Target, Asp23/Gls24 family envelope stress response protein from Micrococcales (possibly one domain of it): MSETSPAQTTPPLGSAPDAGSAPRDDQVDRVRRDVASALLAEPGVLRLEPTLATMVRAWSTAPAPDELVRVTTTGGTVDVAVHLAVQGEEARLVAHRARAAVRRLVVEHGHVPGSVEVSVLTVEPAQVPEAVG
Starting binder, a 67-residue minibinder: DKEKFEKFKEIYEKYKDKFFPFDDEITEEEIEEFLLALYFKMNGNPEKFEESIIKRPGAFVRIKDSN

Predicted complex (target, then binder):
């Protein structure tokens, strides 16, 4: 006759779920996707590249762009780290533009930005028109 | 390998006036993280790293949101 119902002593789960809470996993995923899309649209950004943590993973296929954006949460702040390949513009200018865009996106999603790190590890010259062999 | 990574640090110190025109303050820990990322990208090859710096001065940039 005894039912195993430990739920009677659960904490008040729904009383104040949003106040001061760290972002949920689905919110983090949205930030990651939107950062990837925004950065790929920025002038001078050729592609995203793996961060250090991503570099140590085994790859069987190329990662999707959002998998290249590192988003972590610490005590209700959102930290973002990205590595960029830049083409046709100065790496420093593109990096500053990218940092500002990322920071704005985090705020627009309703989160508190922590650190935003942008690194450029690859620079390619401006693309020339198709050269005939 | 720590010995190969030390060569990356030596190359950084040799070229840092040409290599890192950073606008922000950057800590030694952040510089080491950046160099470690370059180490993996170049398969630990210090000659490739040095050649890249000479060929494209100012191509390697790291900025971080801090004051």
């Amino acid at each position: 006759m005894s039912e195993t119902s430990p739920a009677q002593t659960t904490p008040p789960l729904g009383s104040a779920p949003d106040a001061g809470s760290a972002p949920r996993d689905d919110q983090v995923d949205r930030v990651r996707r939107d950062v990837a899309s925004a950065l790929l649209a920025e002038p001078g950004v050729l592609r995203l590249e793996p961060t250090l943590a991503t570099m140590v993973r085994a790859w069987s296929t190329a990662p999707a762009p959002d998998e290249l954006v590192r988003v972590t949460t610490t005590g209700g702040t959102v930290d973002v780290a990205v590595h960029l390949a830049v083409q046709g513009e100065e790496a420093r200018l593109v990096a500053h533009r990218a940092r500002a865009a990322v920071r704005r996106l985090v705020v627009e999603h309703g989160h508190v930005p922590g650190s935003v790190e942008v690194s450029v590890l690859t620079v390619e010259p401006a693309q020339v028109p198709e050269a005939v062999g | 390998d720590k010995e190969k990574f030390e060569k990356f640090k030596e190359i950084y110190e040799k070229y840092k006036d040409k290599f890192f025109p950073f606008d922000d303050e950057i800590t030694e820990e952040e510089i080491e993280e950046f160099l470690l990322a370059l180490y993996f990208k170049m398969n630990g090859n210090p000659e490739k790293f040095e050649e890249s710096i000479i060929k494209r001065p100012g191509a390697f940039v790291r900025i971080k949101d801090s004051n």

Every structure and every binding effect described here is computed from predicted models; none has been measured.

### Positions 34 and 60

What happens when two of the binder's aromatic residues change together? The first variant carries F to V at position 34, in helix 2, and F to W at position 60, in strand 2. The model doesn't place the starting design confidently on the target, so neither phenylalanine has a contact that can be trusted.

The variant is a poorer predicted binder, and the starting design stays the baseline. V34 and W60 have no reliable placement either. One mutation shrinks a nonpolar side chain and the other enlarges one, and nothing here shows which matters more.

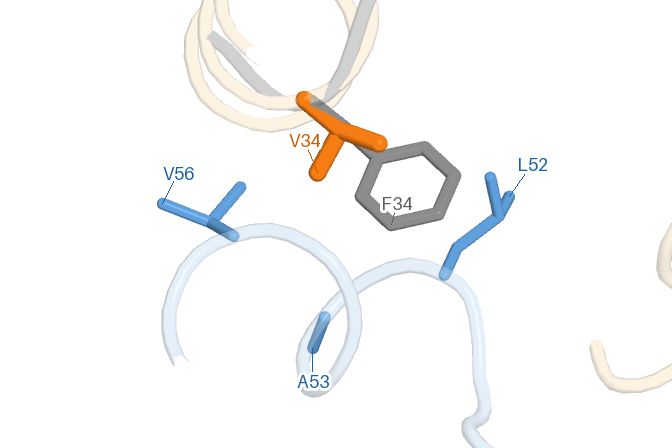
F to V at position 34, with the old side chain gray, the new one orange and target residues L52, A53 and V56 blue; the old binder is laid onto the new pose. Here and below, any dashes link polar atoms that lie close in one sampled model; only those that persist from model to model count as bonds in the text.

### Position 56

Does the loop before strand 2 need its positive charge? The mutation is R to N at position 56, which swaps a long charged side chain for a short, neutral, polar one. In the baseline, R56 has no dependable contact.

The variant is about as good a predicted binder as the baseline, which is kept. N56 only grazes the target's V123. An uncharged side chain seems to be tolerated here, perhaps because the position has little to hold on to.

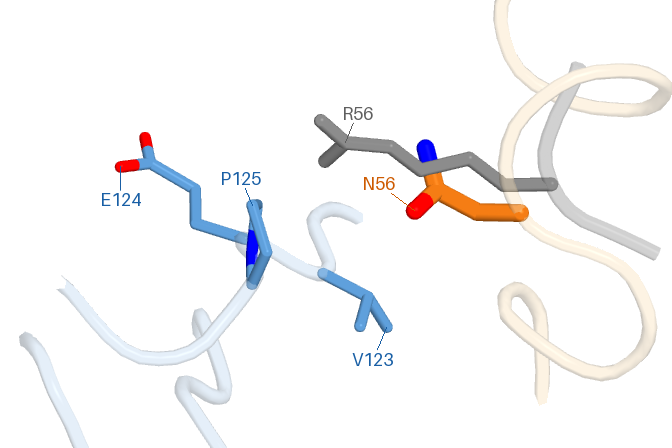
R to N at position 56, with target residues V123, E124 and P125.

### Position 36

Can a nonpolar position in helix 2 take a larger side chain? Here L becomes F at position 36. The leucine's surroundings at the interface are still unresolved in the baseline.

The two come out level: the variant is neither a clearly better nor a clearly poorer predicted binder, so L36 stays. F36 isn't confidently placed. Both side chains are nonpolar, which may be why the exchange costs so little.

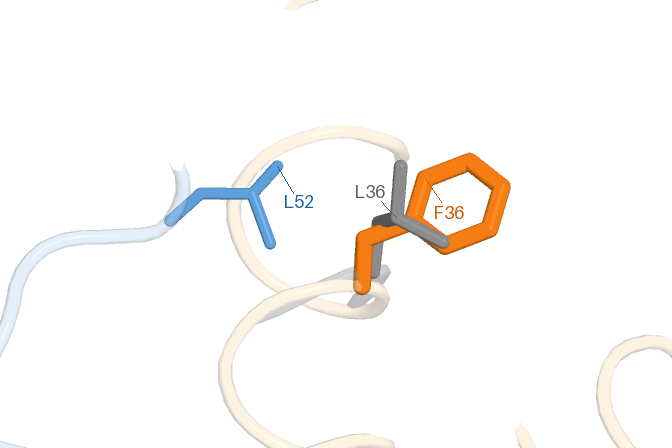
L to F at position 36, with target residue L52.

### Positions 36, 60 and 65

What if position 36 gets smaller instead, while strand 2 changes too? This variant combines L to V at position 36, F to M at position 60 and D to E at position 65. The last keeps the negative charge and lengthens the side chain. None of the three original residues has a trustworthy contact.

This is a poorer predicted binder, and the baseline is unchanged. The new residues have no confident placement, so the contacts explain nothing, and the loss can't be assigned to any one mutation.

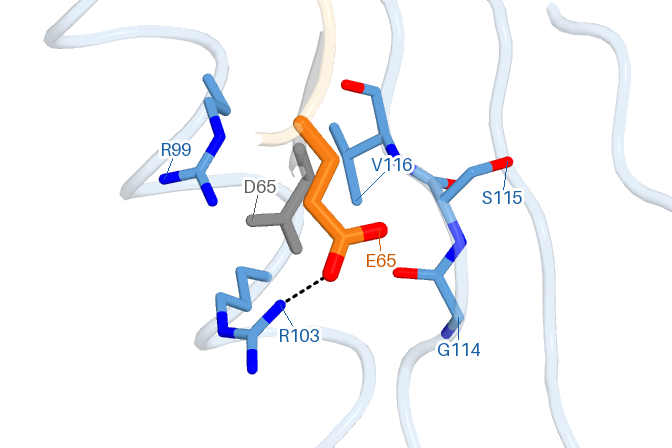
D to E at position 65, with target residues R99, R103, G114, S115 and V116.

### Position 40

How much does helix 2 depend on the aromatic ring at position 40? The mutation is F to S, from large and nonpolar to small and polar. What F40 touches in the baseline can't yet be said with confidence.

With serine, the design is a poorer predicted binder, and F40 is kept. S40 has no reliable pose, but the result would fit a position that needs nonpolar bulk.

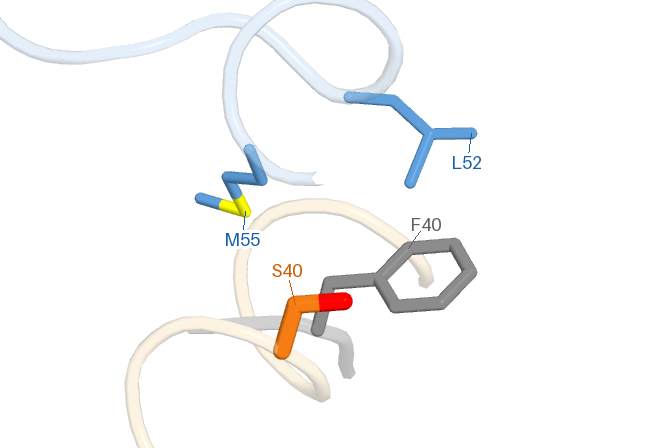
F to S at position 40, with target residues L52 and M55.

### Positions 60, 63 and 64

Can strand 2 absorb three neighboring changes? They are F to M at position 60, I to S at position 63 and K to R at position 64. The first stays nonpolar, the second turns polar and the third keeps its positive charge. The baseline offers no confident contacts for any of them.

The answer is a poorer predicted binder, so all three original residues remain. No contact of the new residues can be relied on. Loss of the nonpolar side chain at position 63 is one possible cause, but the variant doesn't isolate it.

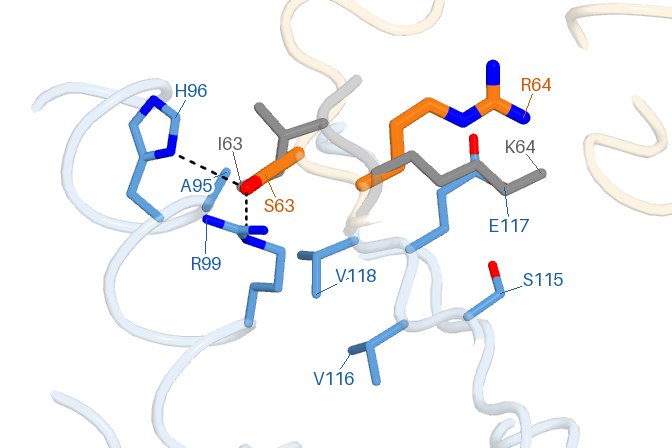
I to S at position 63 and K to R at position 64, with target residues A95, H96, R99, S115, V116, E117 and V118.

### Position 36 again

Phenylalanine is tolerated at position 36, so would a polar side chain be? This time L becomes N, again from a baseline in which L36 has no settled contact.

The variant is a poorer predicted binder, and L36 stays. N36 isn't confidently placed. Set beside the even result with phenylalanine, this suggests that the position favors a nonpolar side chain.

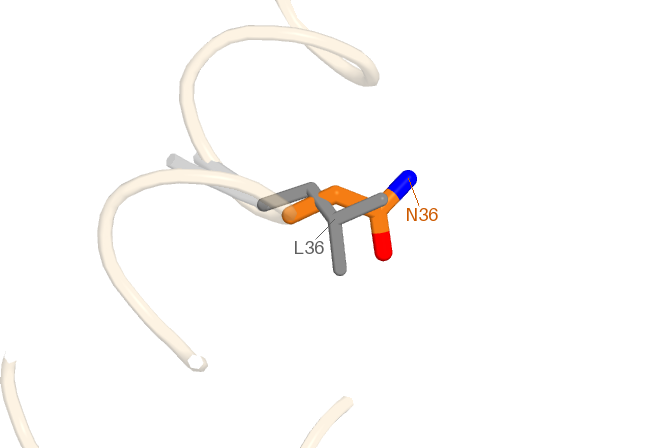
L to N at position 36, with the old binder laid onto the new pose and no target residue close enough to draw.

### Position 62

Does strand 2 need the positive charge at position 62? The mutation is R to S, which removes both the charge and most of the side chain's length. R62 has no dependable partner in the baseline model.

Serine gives a poorer predicted binder, and R62 is retained. The model doesn't show S62 in a confident pose, so the loss of charge is only a plausible reason.

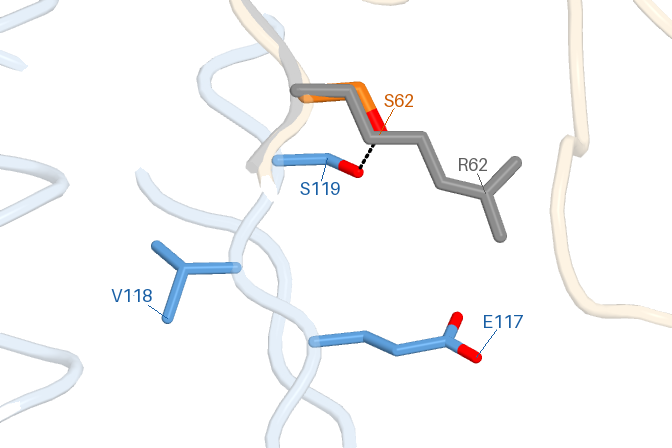
R to S at position 62, with target residues E117, V118 and S119.

### Positions 62 and 65

What if position 62 keeps its charge in a different side chain, while position 65 reverses its own? The mutations are R to K at position 62 and D to K at position 65, both in strand 2. Neither original residue has a reliable contact.

Together they make a better predicted binder, and this variant becomes the baseline. A confident interface now appears. K62 packs against the target's E117, forms a salt bridge with it and hydrogen-bonds to S119. K65 hydrogen-bonds through its backbone to R99 and V116. The K62 side chain suits the negative E117, but arginine is positive too, so charge alone doesn't explain the gain.

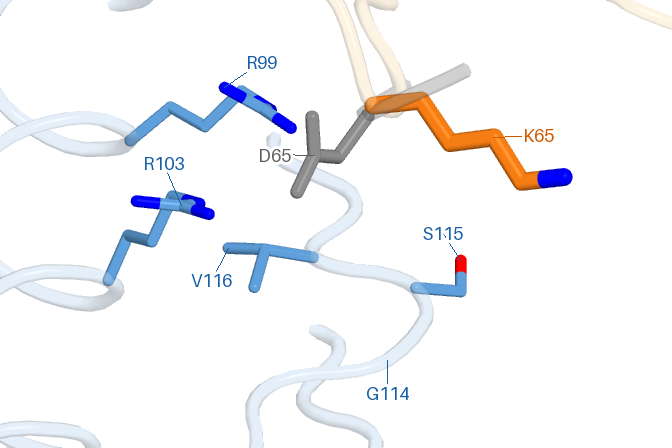
D to K at position 65, with target residues R99, R103, G114, S115 and V116.

### Position 38

Would another lysine help, this time in helix 2? The mutation is L to K at position 38. In the new baseline, L38 packs against the target's L121.

Here the change is large: the variant is a far poorer predicted binder, and L38 stays. K38 has no confident placement. A charged side chain is probably a bad match for the nonpolar L121.

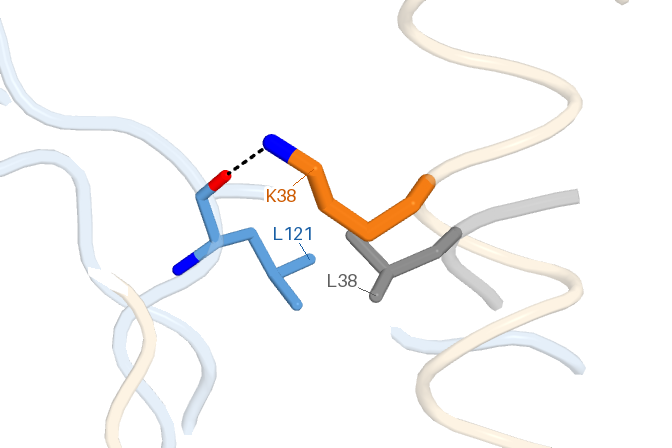
L to K at position 38, with target residue L121.

### Position 21

What can a bulkier nonpolar residue do in strand 1? The mutation is P to I at position 21, where the proline makes only slight contact with the target's R92.

The variant is a far better predicted binder and becomes the baseline. I21 packs properly against R92, and the unchanged R56 now packs against P125. The larger side chain probably covers more of R92, though that one contact may not account for so large a gain.

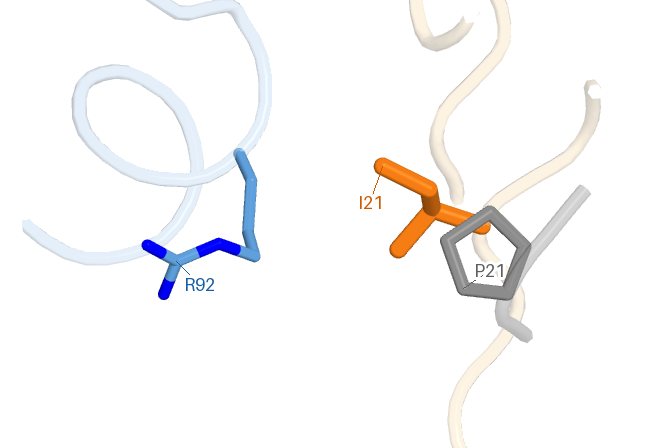
P to I at position 21, with target residue R92.

### Positions 40, 41 and 64

How do three changes of polarity play out together? F becomes Y at position 40 and K becomes V at position 41, both in helix 2, while K becomes F at position 64 in strand 2. F40 packs against L52, M55 and V56. K41 forms a salt bridge with E49, packs on L121 and hydrogen-bonds to T122, though it also lies near the like-charged R47. K64 packs on E117 and hydrogen-bonds to R99 through its backbone.

This is a far poorer predicted binder, and the baseline holds. Y40 keeps only M55, V41 keeps only L121, and F64 keeps both of its predecessor's contacts. Valine can't replace lysine's charge beside E49, which may contribute, but the three effects can't be separated.

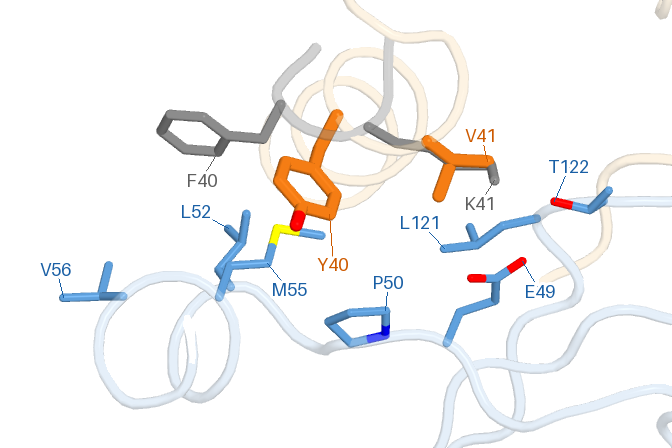
K to V at position 41 and F to Y at position 40, with target residues E49, P50, L52, M55, V56, L121 and T122.

### Position 23

Can a slightly longer acid reach the target from strand 1? The mutation is D to E at position 23, and D23 has no steady contact in the baseline.

The variant is a far poorer predicted binder, so D23 stays. Yet E23 packs on R92 and H96, forms a salt bridge with R92 and hydrogen-bonds to H96. The packing of R56 on P125 disappears, but that seems a small loss beside these gains. The contacts don't explain the result.

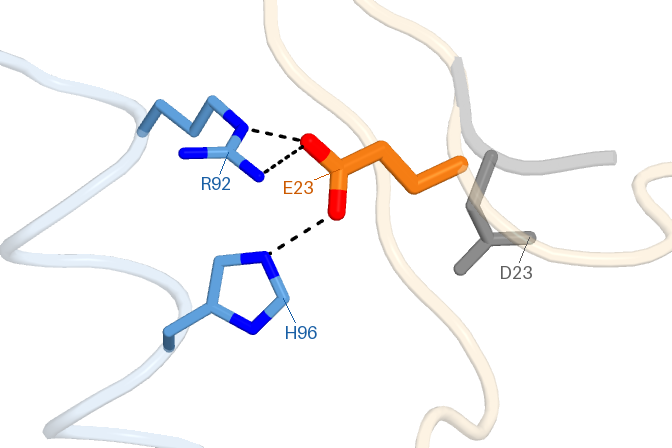
D to E at position 23, with target residues R92 and H96.

### Position 24

Does a residue that touches nothing matter? D becomes G at position 24, in the loop after strand 1, and D24 has no steady contact with the target.

It is a better predicted binder, and the baseline now carries G24. Glycine makes no steady contact either. Elsewhere, D23 gains a hydrogen bond to H96, K62 packs on E117 and K64 packs on S115, while I63 no longer packs on R99. Any benefit is therefore likely to be indirect.

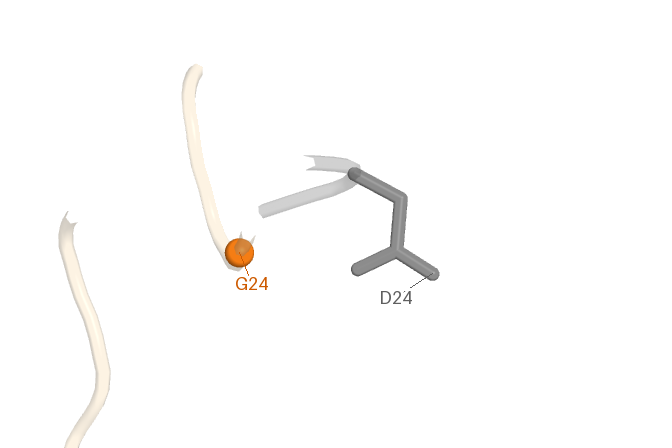
D to G at position 24, with the old binder laid onto the new pose and no target residue close enough to draw.

### Positions 33, 65 and 66

What about glycine in a helix, arginine for lysine in a strand and proline near the end of the chain? The mutations are E to G at position 33, K to R at position 65 and S to P at position 66. E33 packs on L52. K65 packs on R99 and makes backbone hydrogen bonds to R99 and V116. S66 lightly touches R103, P113, G114 and S115.

The combination is a far poorer predicted binder, and none of it is carried forward. G33 barely reaches L52, R65 keeps only its packing on R99, and P66 has no steady contact. The lost backbone bonds may matter, but no single mutation can be blamed.

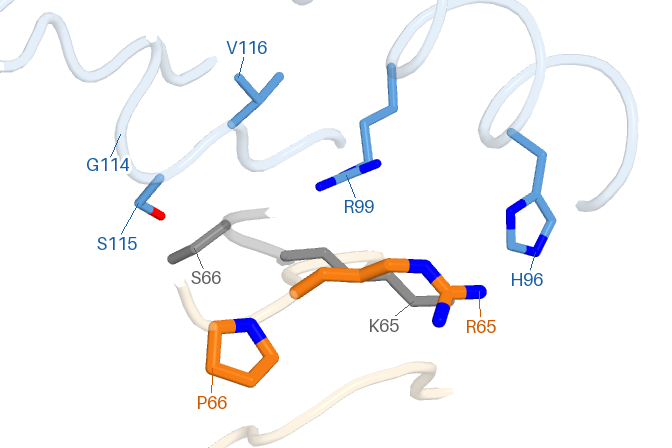
K to R at position 65 and S to P at position 66, with target residues H96, R99, G114, S115 and V116.

### Positions 23, 30 and 39

Does D to E at position 23 fare differently now that G24 is next to it? It returns alongside E to D at position 30 and Y to L at position 39, both in helix 2. D23 hydrogen-bonds to H96, E30 sits near the like-charged E117, and Y39 has no steady contact.

This time the variant is a better predicted binder and becomes the baseline. E23 keeps the bond to H96, packs on R92 and forms a salt bridge with it. D30 is still close to E117, and L39 still touches nothing steadily. Opposite charges favor the E23–R92 pairing, but the same pairing accompanies a large loss before G24, so it can't be the whole explanation.

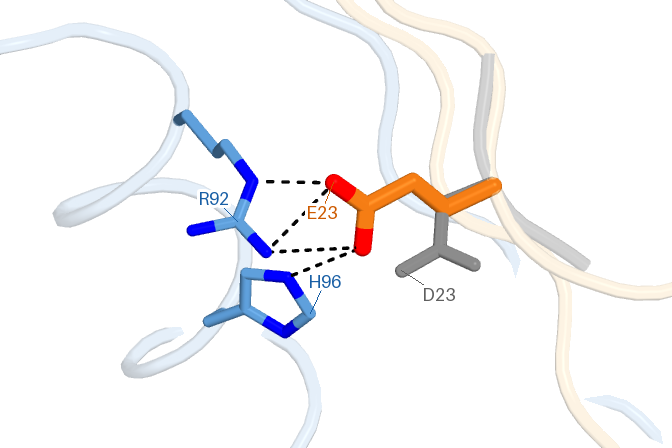
D to E at position 23, with target residues R92 and H96.

### The design that remains

This last variant is the best overall and a far better predicted binder than the starting design. It carries I21, E23, G24, D30, L39, K62 and K65.

Final binder: DKEKFEKFKEIYEKYKDKFFIFEGEITEEDIEEFLLALLFKMNGNPEKFEESIIKRPGAFVKIKKSN

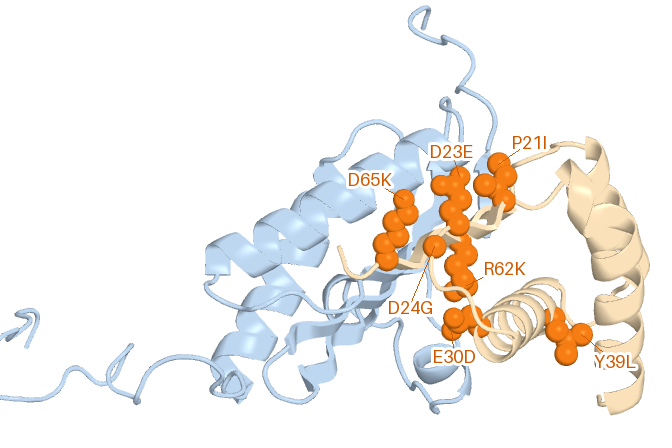
The whole final complex, with the target pale blue, the binder pale orange and the side chains that differ from the start shown as orange spheres.

### What this target wants from a binder

The predictions favor a nonpolar face on helix 2. F34 and L38 pack on the target's L121, L36 on L52, and F40 on L52, M55 and V56. Position 36 tolerates leucine or phenylalanine but not asparagine. Lysine at position 38 and serine at position 40 are best avoided. K41 has a useful partner in E49, though its loss is tested only alongside other changes.

Strand 2 lines up with the target through backbone hydrogen bonds from V61, I63 and K65 to V120, V118 and V116. Between them, position 62 favors a positive side chain facing E117: lysine is in the best design, and serine does worse. Changes that might disturb this strand deserve caution, although most are tested only in combination.

In strand 1, a bulky nonpolar residue at position 21 is favored against R92. An acid at position 23 can pair with R92 and H96, but the outcome of glutamate there appears to depend on the rest of the design. Glycine at position 24 helps without touching the target. D30 remains near the like-charged E117, a possible weakness that no variant tests alone.